The target was a DUF3223 domain-containing protein from Enterobacterales.

Target sequence: MVYIVADKFYSTKEEIKIEAQRILNKSVMGSKIEGDDYLFLLSLFQNHSEWENKSKGGFSEIITGKASHGTTCFYLKKERNLEDISFIHAIKCLKPKKE

Starting minibinder: GPPPDQEPATPANRAQYRRITQDFIRENIAAGNAEIALEIGRIMLQMVDQGGVPKGDTDSLDDDDDQQ

In silico complex, binder last:
Amino acid sequence: MVYIVADKFYSTKEEIKIEAQRILNKSVMGSKIEGDDYLFLLSLFQNHSEWENKSKGGFSEIITGKASHGTTCFYLKKERNLEDISFIHAIKCLKPKKE
Amino acid sequence: GPPPDQEPATPANRAQYRRITQDFIRENIAAGNAEIALEIGRIMLQMVDQGGVPKGDTDSLDDDDDQQ
């Protein structure tokens, strides 16, 4: 059983978590996520149980920002709003594929 | 119930997130990132008035129900 995110294969959810955490950690706070990192996050977040509601009306970028207690999280940047989105929750929503 | 990504929107939680957002703005102004402070910080302050407070991603995947 494998997981597929952005056309890449992962053996475990922990591998996907490590990749998402790497992207979060290297991001300049408030700046947009670009390139393959963006494609990875976009593919991952589509599995989020609230993806339809959070992405409604469209968004221009994925950025990082502050959350409760000063931690960092990803946001969908909209024209007049930010929509927070958890990569941990998105990973919990991932379903495996047969190899 | 509350969305999975957010804490309950109590007055205390909103006040805390507002303070965090204000610090974010001040830090970016001090770092020379005035555009980030003005654009993103302003929108974050508007979010404080709209509902839930973002939890962030500090949770573990260790919920004992990994792949079968």

All structures and binding effects below were computed, and none was tested experimentally.

## Round 1: Glu39 and Asp57

The binder received tyrosine in place of Glu39, which salt-bridged to target Lys77, and leucine in place of Asp57, a loop residue hydrogen-bonded to target Ser86 and the backbone of Phe87 and Ile88. This variant was expected to be a far weaker binder than the start, which remained the running best. No reliable pose emerged. Losing either carboxylate could have been responsible.

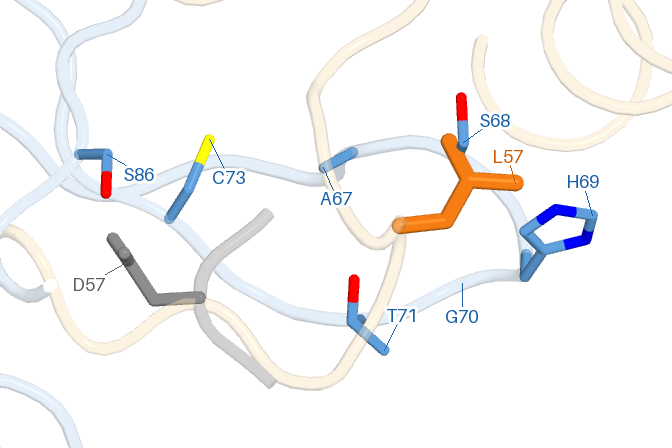
Leucine (orange) in place of binder Asp57 (gray), overlaid on the earlier design's pose, with target residues including Thr71 and Ser86 in blue. Throughout, dashed lines are the polar contacts of just the one model drawn; the text follows the consensus of the predictions, so the two can differ.

## Round 2: Glu7 and Gln50

Serine went in place of Glu7, which hydrogen-bonded to target His69, and lysine in place of Gln50, which grazed target Asn81. The pair was predicted to be tolerated, but was not kept. Ser7 bonded to target Ser68 and Lys50 salt-bridged to target Glu83, apparently without net benefit.

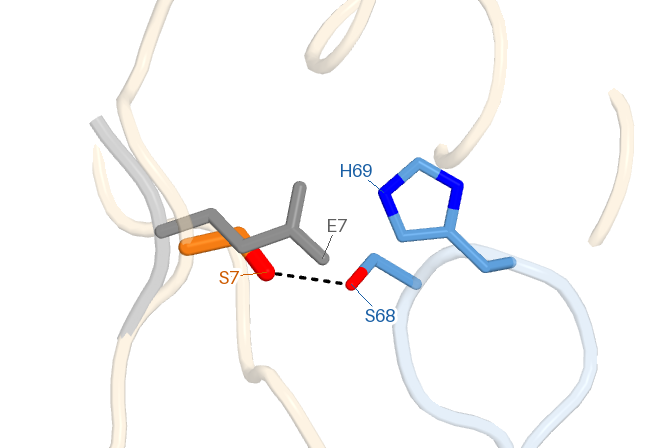
Serine in place of binder Glu7, with target Ser68 and His69.

## Round 3: Asp5 and Met47

This round put glutamate in place of Asp5, a loop partner of target His48, Lys54 and Ser86, and leucine in place of Met47, which lay against target Tyr75 and Leu82. A weaker binder was expected, so both were dropped. The pose was too uncertain to show why.

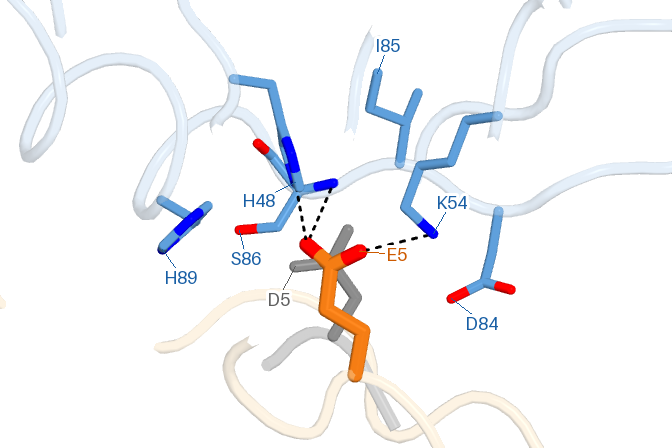
Glutamate in place of binder Asp5, with target His48, Lys54 and Ser86.

## Round 4: Gln16 and Tyr17

The first helix took arginine in place of Gln16 and methionine in place of Tyr17. Gln16 had hydrogen-bonded to target His69, and Tyr17 to target Tyr75 and the Lys66 backbone. The substitutions were predicted to be highly advantageous and entered the running best. Arg16 bonded to the backbone of target Ser68, while Met17 rested on target Ala67 and Ser68. Flexible methionine may have fitted this loop better than a rigid ring, though neither substitution was tried alone.

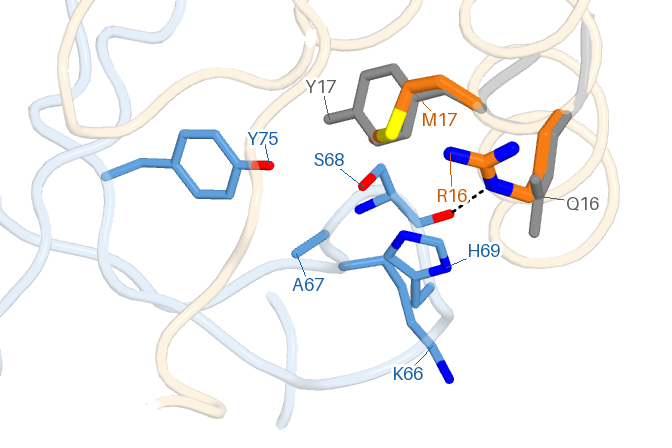
Methionine and arginine in place of binder Tyr17 and Gln16, with target Lys66 through His69 and Tyr75.

## Round 5: Ile43 and Pro54

Next came valine in place of Ile43, which touched target Asn81 and Leu82, and histidine in place of Pro54, which sat against target Ala67, Tyr75 and Asp84. The pair was predicted to be damaging and was discarded. Both positions kept their partners, and His54 added target Cys73, so the contacts explained little. Proline's rigidity may have helped shape the binder's loop.

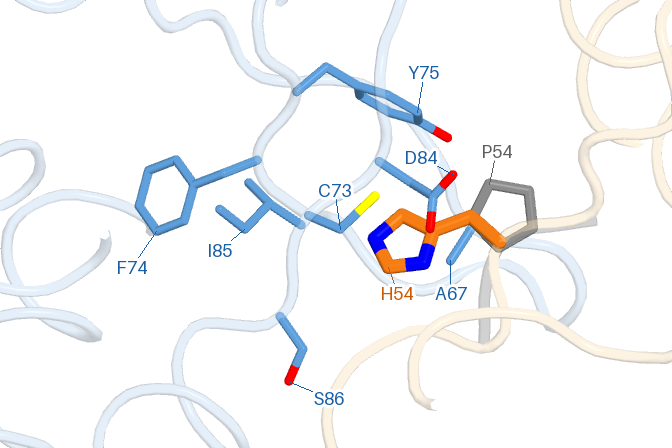
Histidine in place of binder Pro54, with target Ala67, Cys73, Tyr75 and Asp84.

## Round 6: Ile43 and Gly52

Leucine was tried in place of Ile43, beside target Asn81 and Leu82, with arginine in place of Gly52, which had no lasting contact. Expected to be a stronger binder, this became the running best. Leu43 additionally reached target Arg80, while Arg52 salt-bridged to target Glu83 and Asp84 and bonded to the Leu82 backbone. A positive charge plausibly suited that acidic patch, although leucine may also have contributed.

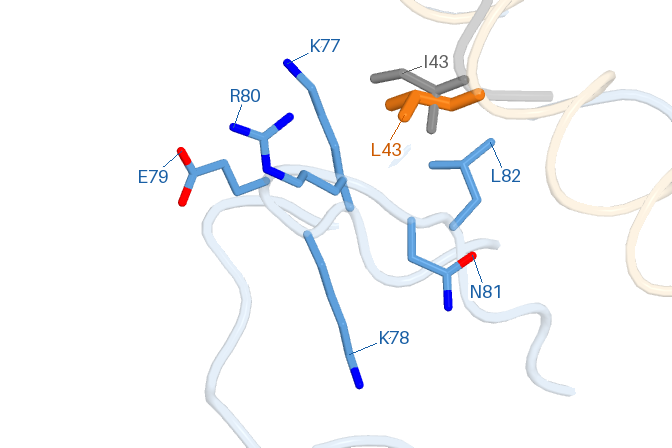
Leucine in place of binder Ile43, with target Arg80, Asn81 and Leu82.

## Round 7: Glu7 and Met47

The substitutions were leucine in place of Glu7, then resting on target Ser68, and tryptophan in place of Met47, against target Tyr75. They were predicted to be severely damaging and were dropped. Leu7 made little contact. Trp47 touched target Tyr75 and Asp84, but binder Pro54 lost Tyr75 and Arg52 lost its bond to target Leu82, suggesting that the bulky ring crowded its neighbors.

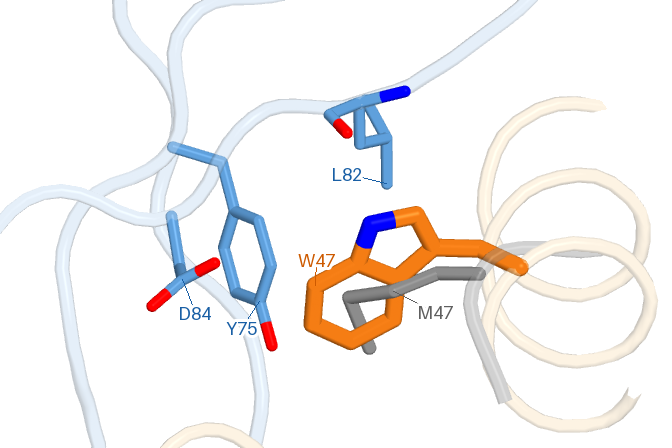
Tryptophan in place of binder Met47, with target Tyr75, Leu82 and Asp84.

## Round 8: Met17 and Phe24

Arginine went in place of Met17, which touched target Ala67, and leucine in place of Phe24, which covered target Met29 and Lys66. A much weaker binder was expected, and the running best stood. Without a trustworthy pose, one could only suspect that arginine disliked the nearby target Lys66 or that the ring's packing was missed.

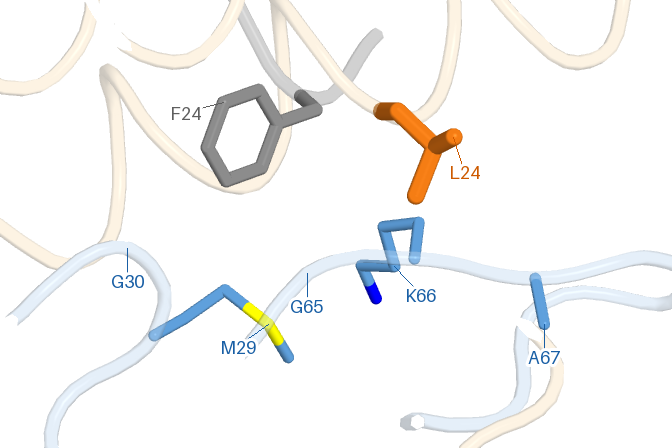
Leucine in place of binder Phe24, overlaid on the earlier design's pose, with target Met29 and Lys66.

## Round 9: Pro4 and Asp5

Glutamine was put in place of both Pro4, which touched target Glu50 and His89, and Asp5, which engaged target His48, Lys54 and Ser86. The change was predicted to be neutral and was not retained. Gln4 had no stable partner, and Gln5 held only target Ser86. Relieving repulsion from target Asp84 may have offset the lost bonds.

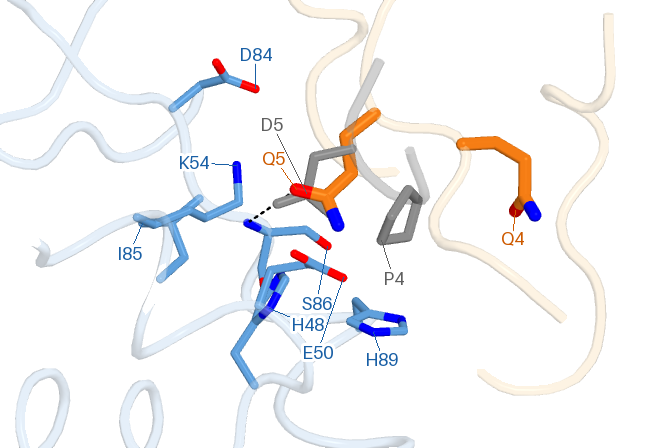
Glutamines in place of binder Pro4 and Asp5, with target His48, Glu50, Lys54 and Ser86.

## Round 10: Pro4 and Phe24

This variant carried threonine in place of Pro4, beside target Glu50 and His89, and valine in place of Phe24, against target Met29 and Lys66. Both together were predicted to be tolerated, leaving the running best unchanged. Thr4 hydrogen-bonded to target Glu50, while Val24 kept only Lys66. The ring thus seemed dispensable, shifting suspicion in round 8 toward Arg17.

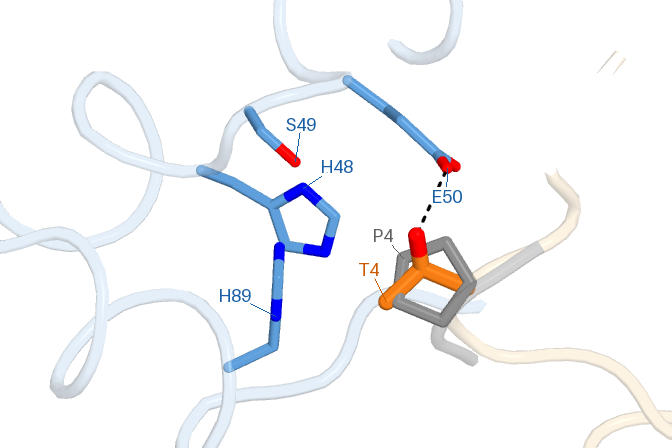
Threonine in place of binder Pro4, with target Glu50 and His89.

## Round 11: Arg16 and Asp59

Lysine came in place of Arg16, which hydrogen-bonded to target Ser68 and His69, and asparagine in place of Asp59, whose backbone bonded to target Lys17. Binding was expected to stay similar, and neither was kept. Lys16 only brushed target His69 and Asn59 had no steady partner, hinting that arginine's bonds were not essential.

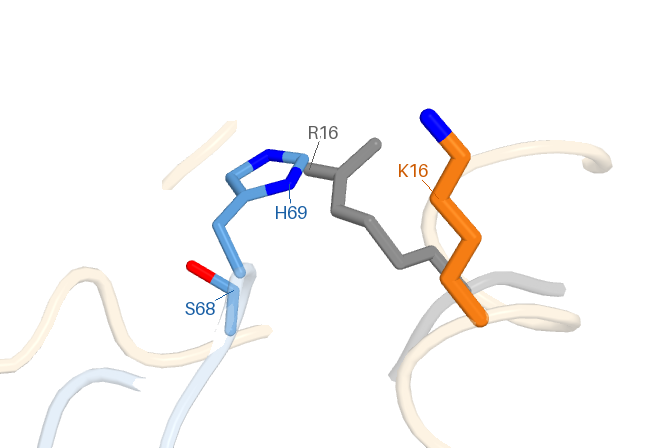
Lysine in place of binder Arg16, with target Ser68 and His69.

## Round 12: Glu7 and Leu61

The binder took tyrosine in place of Glu7, next to target Ser68, and tryptophan in place of Leu61, among target Lys13, Lys17, Ile88 and Ile91. The pair was predicted to be tolerated without improving on the running best. Tyr7 added target His69 and Trp61 kept leucine's partners, so the extra bulk apparently fitted but offered little.

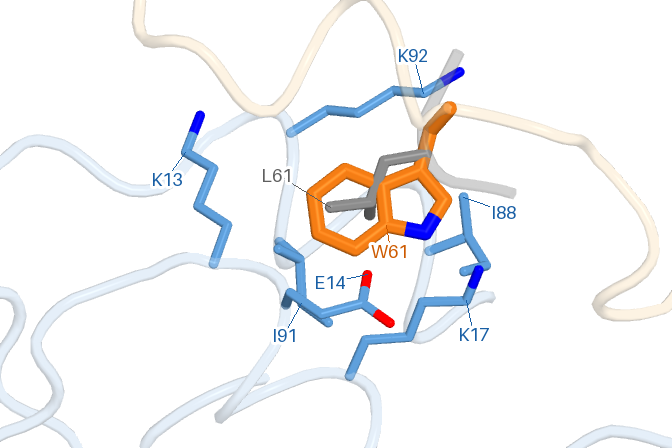
Tryptophan in place of binder Leu61, with target Lys13, Lys17, Ile88 and Ile91.

## Round 13: Leu43 and Asp65

Methionine was tried in place of Leu43, which touched target Arg80 through Leu82, with leucine in place of Asp65, an unengaged tail residue. The predicted effect was neutral, so the running best stayed. Met43 also reached target Lys77 and Leu65 remained free. Binder Leu61 lost target Lys13 and Ile88, perhaps canceling any gain.

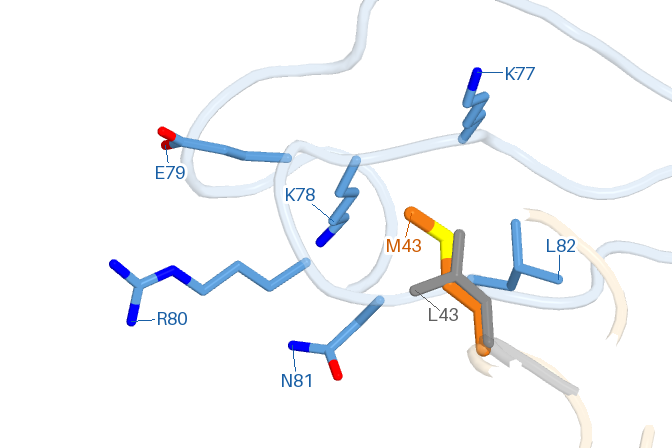
Methionine in place of binder Leu43, with target Lys77 through Leu82.

## Round 14: Ile20 and Asp66

Valine went in place of Ile20, which met target Lys66 and Ser68 through Gly70, and proline in place of Asp66, which lacked a stable contact. These were predicted to be advantageous and joined the running best. Val20 touched target Lys66 and Gly70, Pro66 stayed unengaged, and binder Met17 and Phe24 gained target Ser68 and Gly30, respectively. The smaller side chain may have let the first helix settle, though a tail effect remained possible.

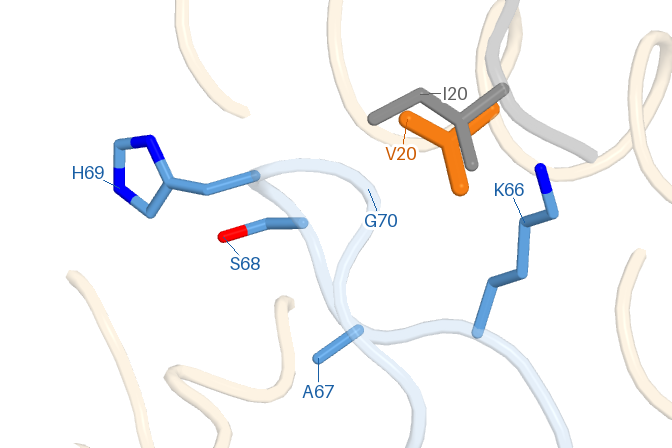
Valine in place of binder Ile20, with target Lys66 through Gly70.

## Round 15: Val20 and Arg52

This round put glutamate in place of Val20, against target Lys66 and Gly70, and valine in place of Arg52, the partner of target Glu83 and Asp84. The variant was expected to be a far weaker binder and was set aside. Glu20 bonded to the backbone of target His69 and Gly70, while Val52 scarcely reached Asp84. The lost salt bridges, a charge at a packing position, or both were likely responsible.

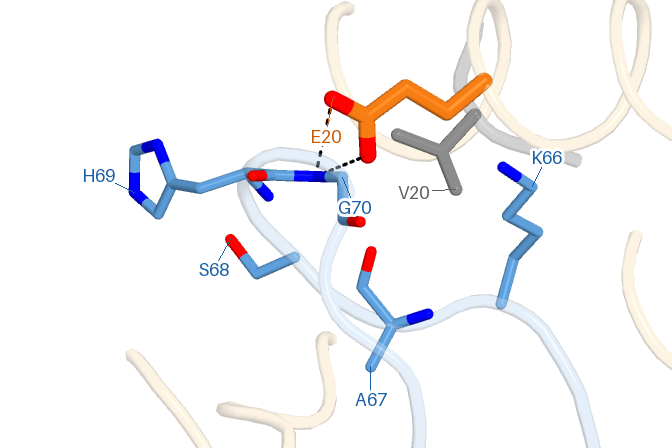
Glutamate in place of binder Val20, with target Lys66 through Gly70.

## Round 16: Asn28 and Thr58

Valine came in place of Asn28, which grazed target Met29, and arginine in place of Thr58, which by then had no steady contact. A stronger binder was expected, and both were kept. Val28 packed against target Met29, and Arg58 lay against and hydrogen-bonded to target His69. Either the nonpolar match or arginine's longer reach could have helped.

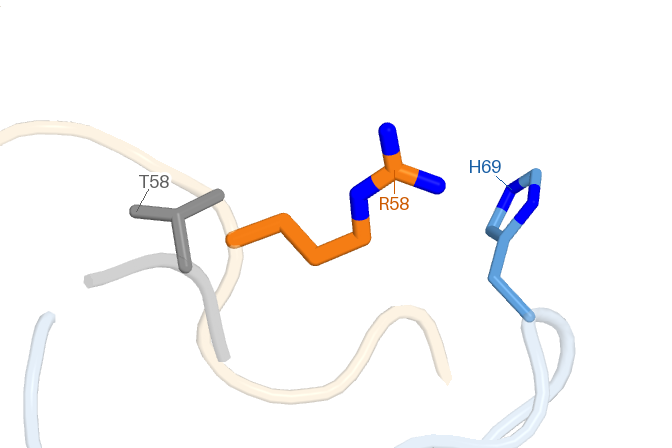
Arginine in place of binder Thr58, with target His69.

## The resulting design

The overall best came from round 16 and was expected to be a far stronger binder than the start. It carried Arg16, Met17, Val20, Val28, Leu43, Arg52, Arg58 and Pro66.

Final sequence: GPPPDQEPATPANRARMRRVTQDFIREVIAAGNAEIALEIGRLMLQMVDQGRVPKGDRDSLDDDDPQQ

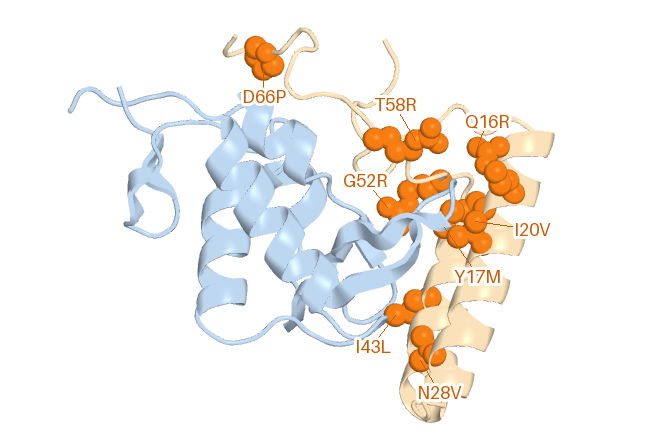
The final complex, with the target pale blue, the binder pale orange and side chains differing from the start as orange spheres.

The predictions favored moderately sized nonpolar side chains on the binder's helices: Met17 and Val20 against target Lys66 through Gly70, Val28 against target Met29, leucine or methionine at 43 beside target Leu82, and Met47 on target Tyr75. In the binder's loop, they favored Arg52 facing target Glu83 and Asp84, Arg58 reaching target His69, and a large hydrophobe at 61. Binder Glu39, Pro54 and Asp57 seemed worth preserving for their salt bridge, shape and hydrogen bonds, respectively, while positions 4, 5, 7, 16 and 24 each accepted some change.

Because substitutions came in pairs, the warnings remained inferences. The predictions leaned against charge at binder positions 17 and 20, a bulky ring at 47, and trading the charged residues at 39, 52 and 57 for greasier ones.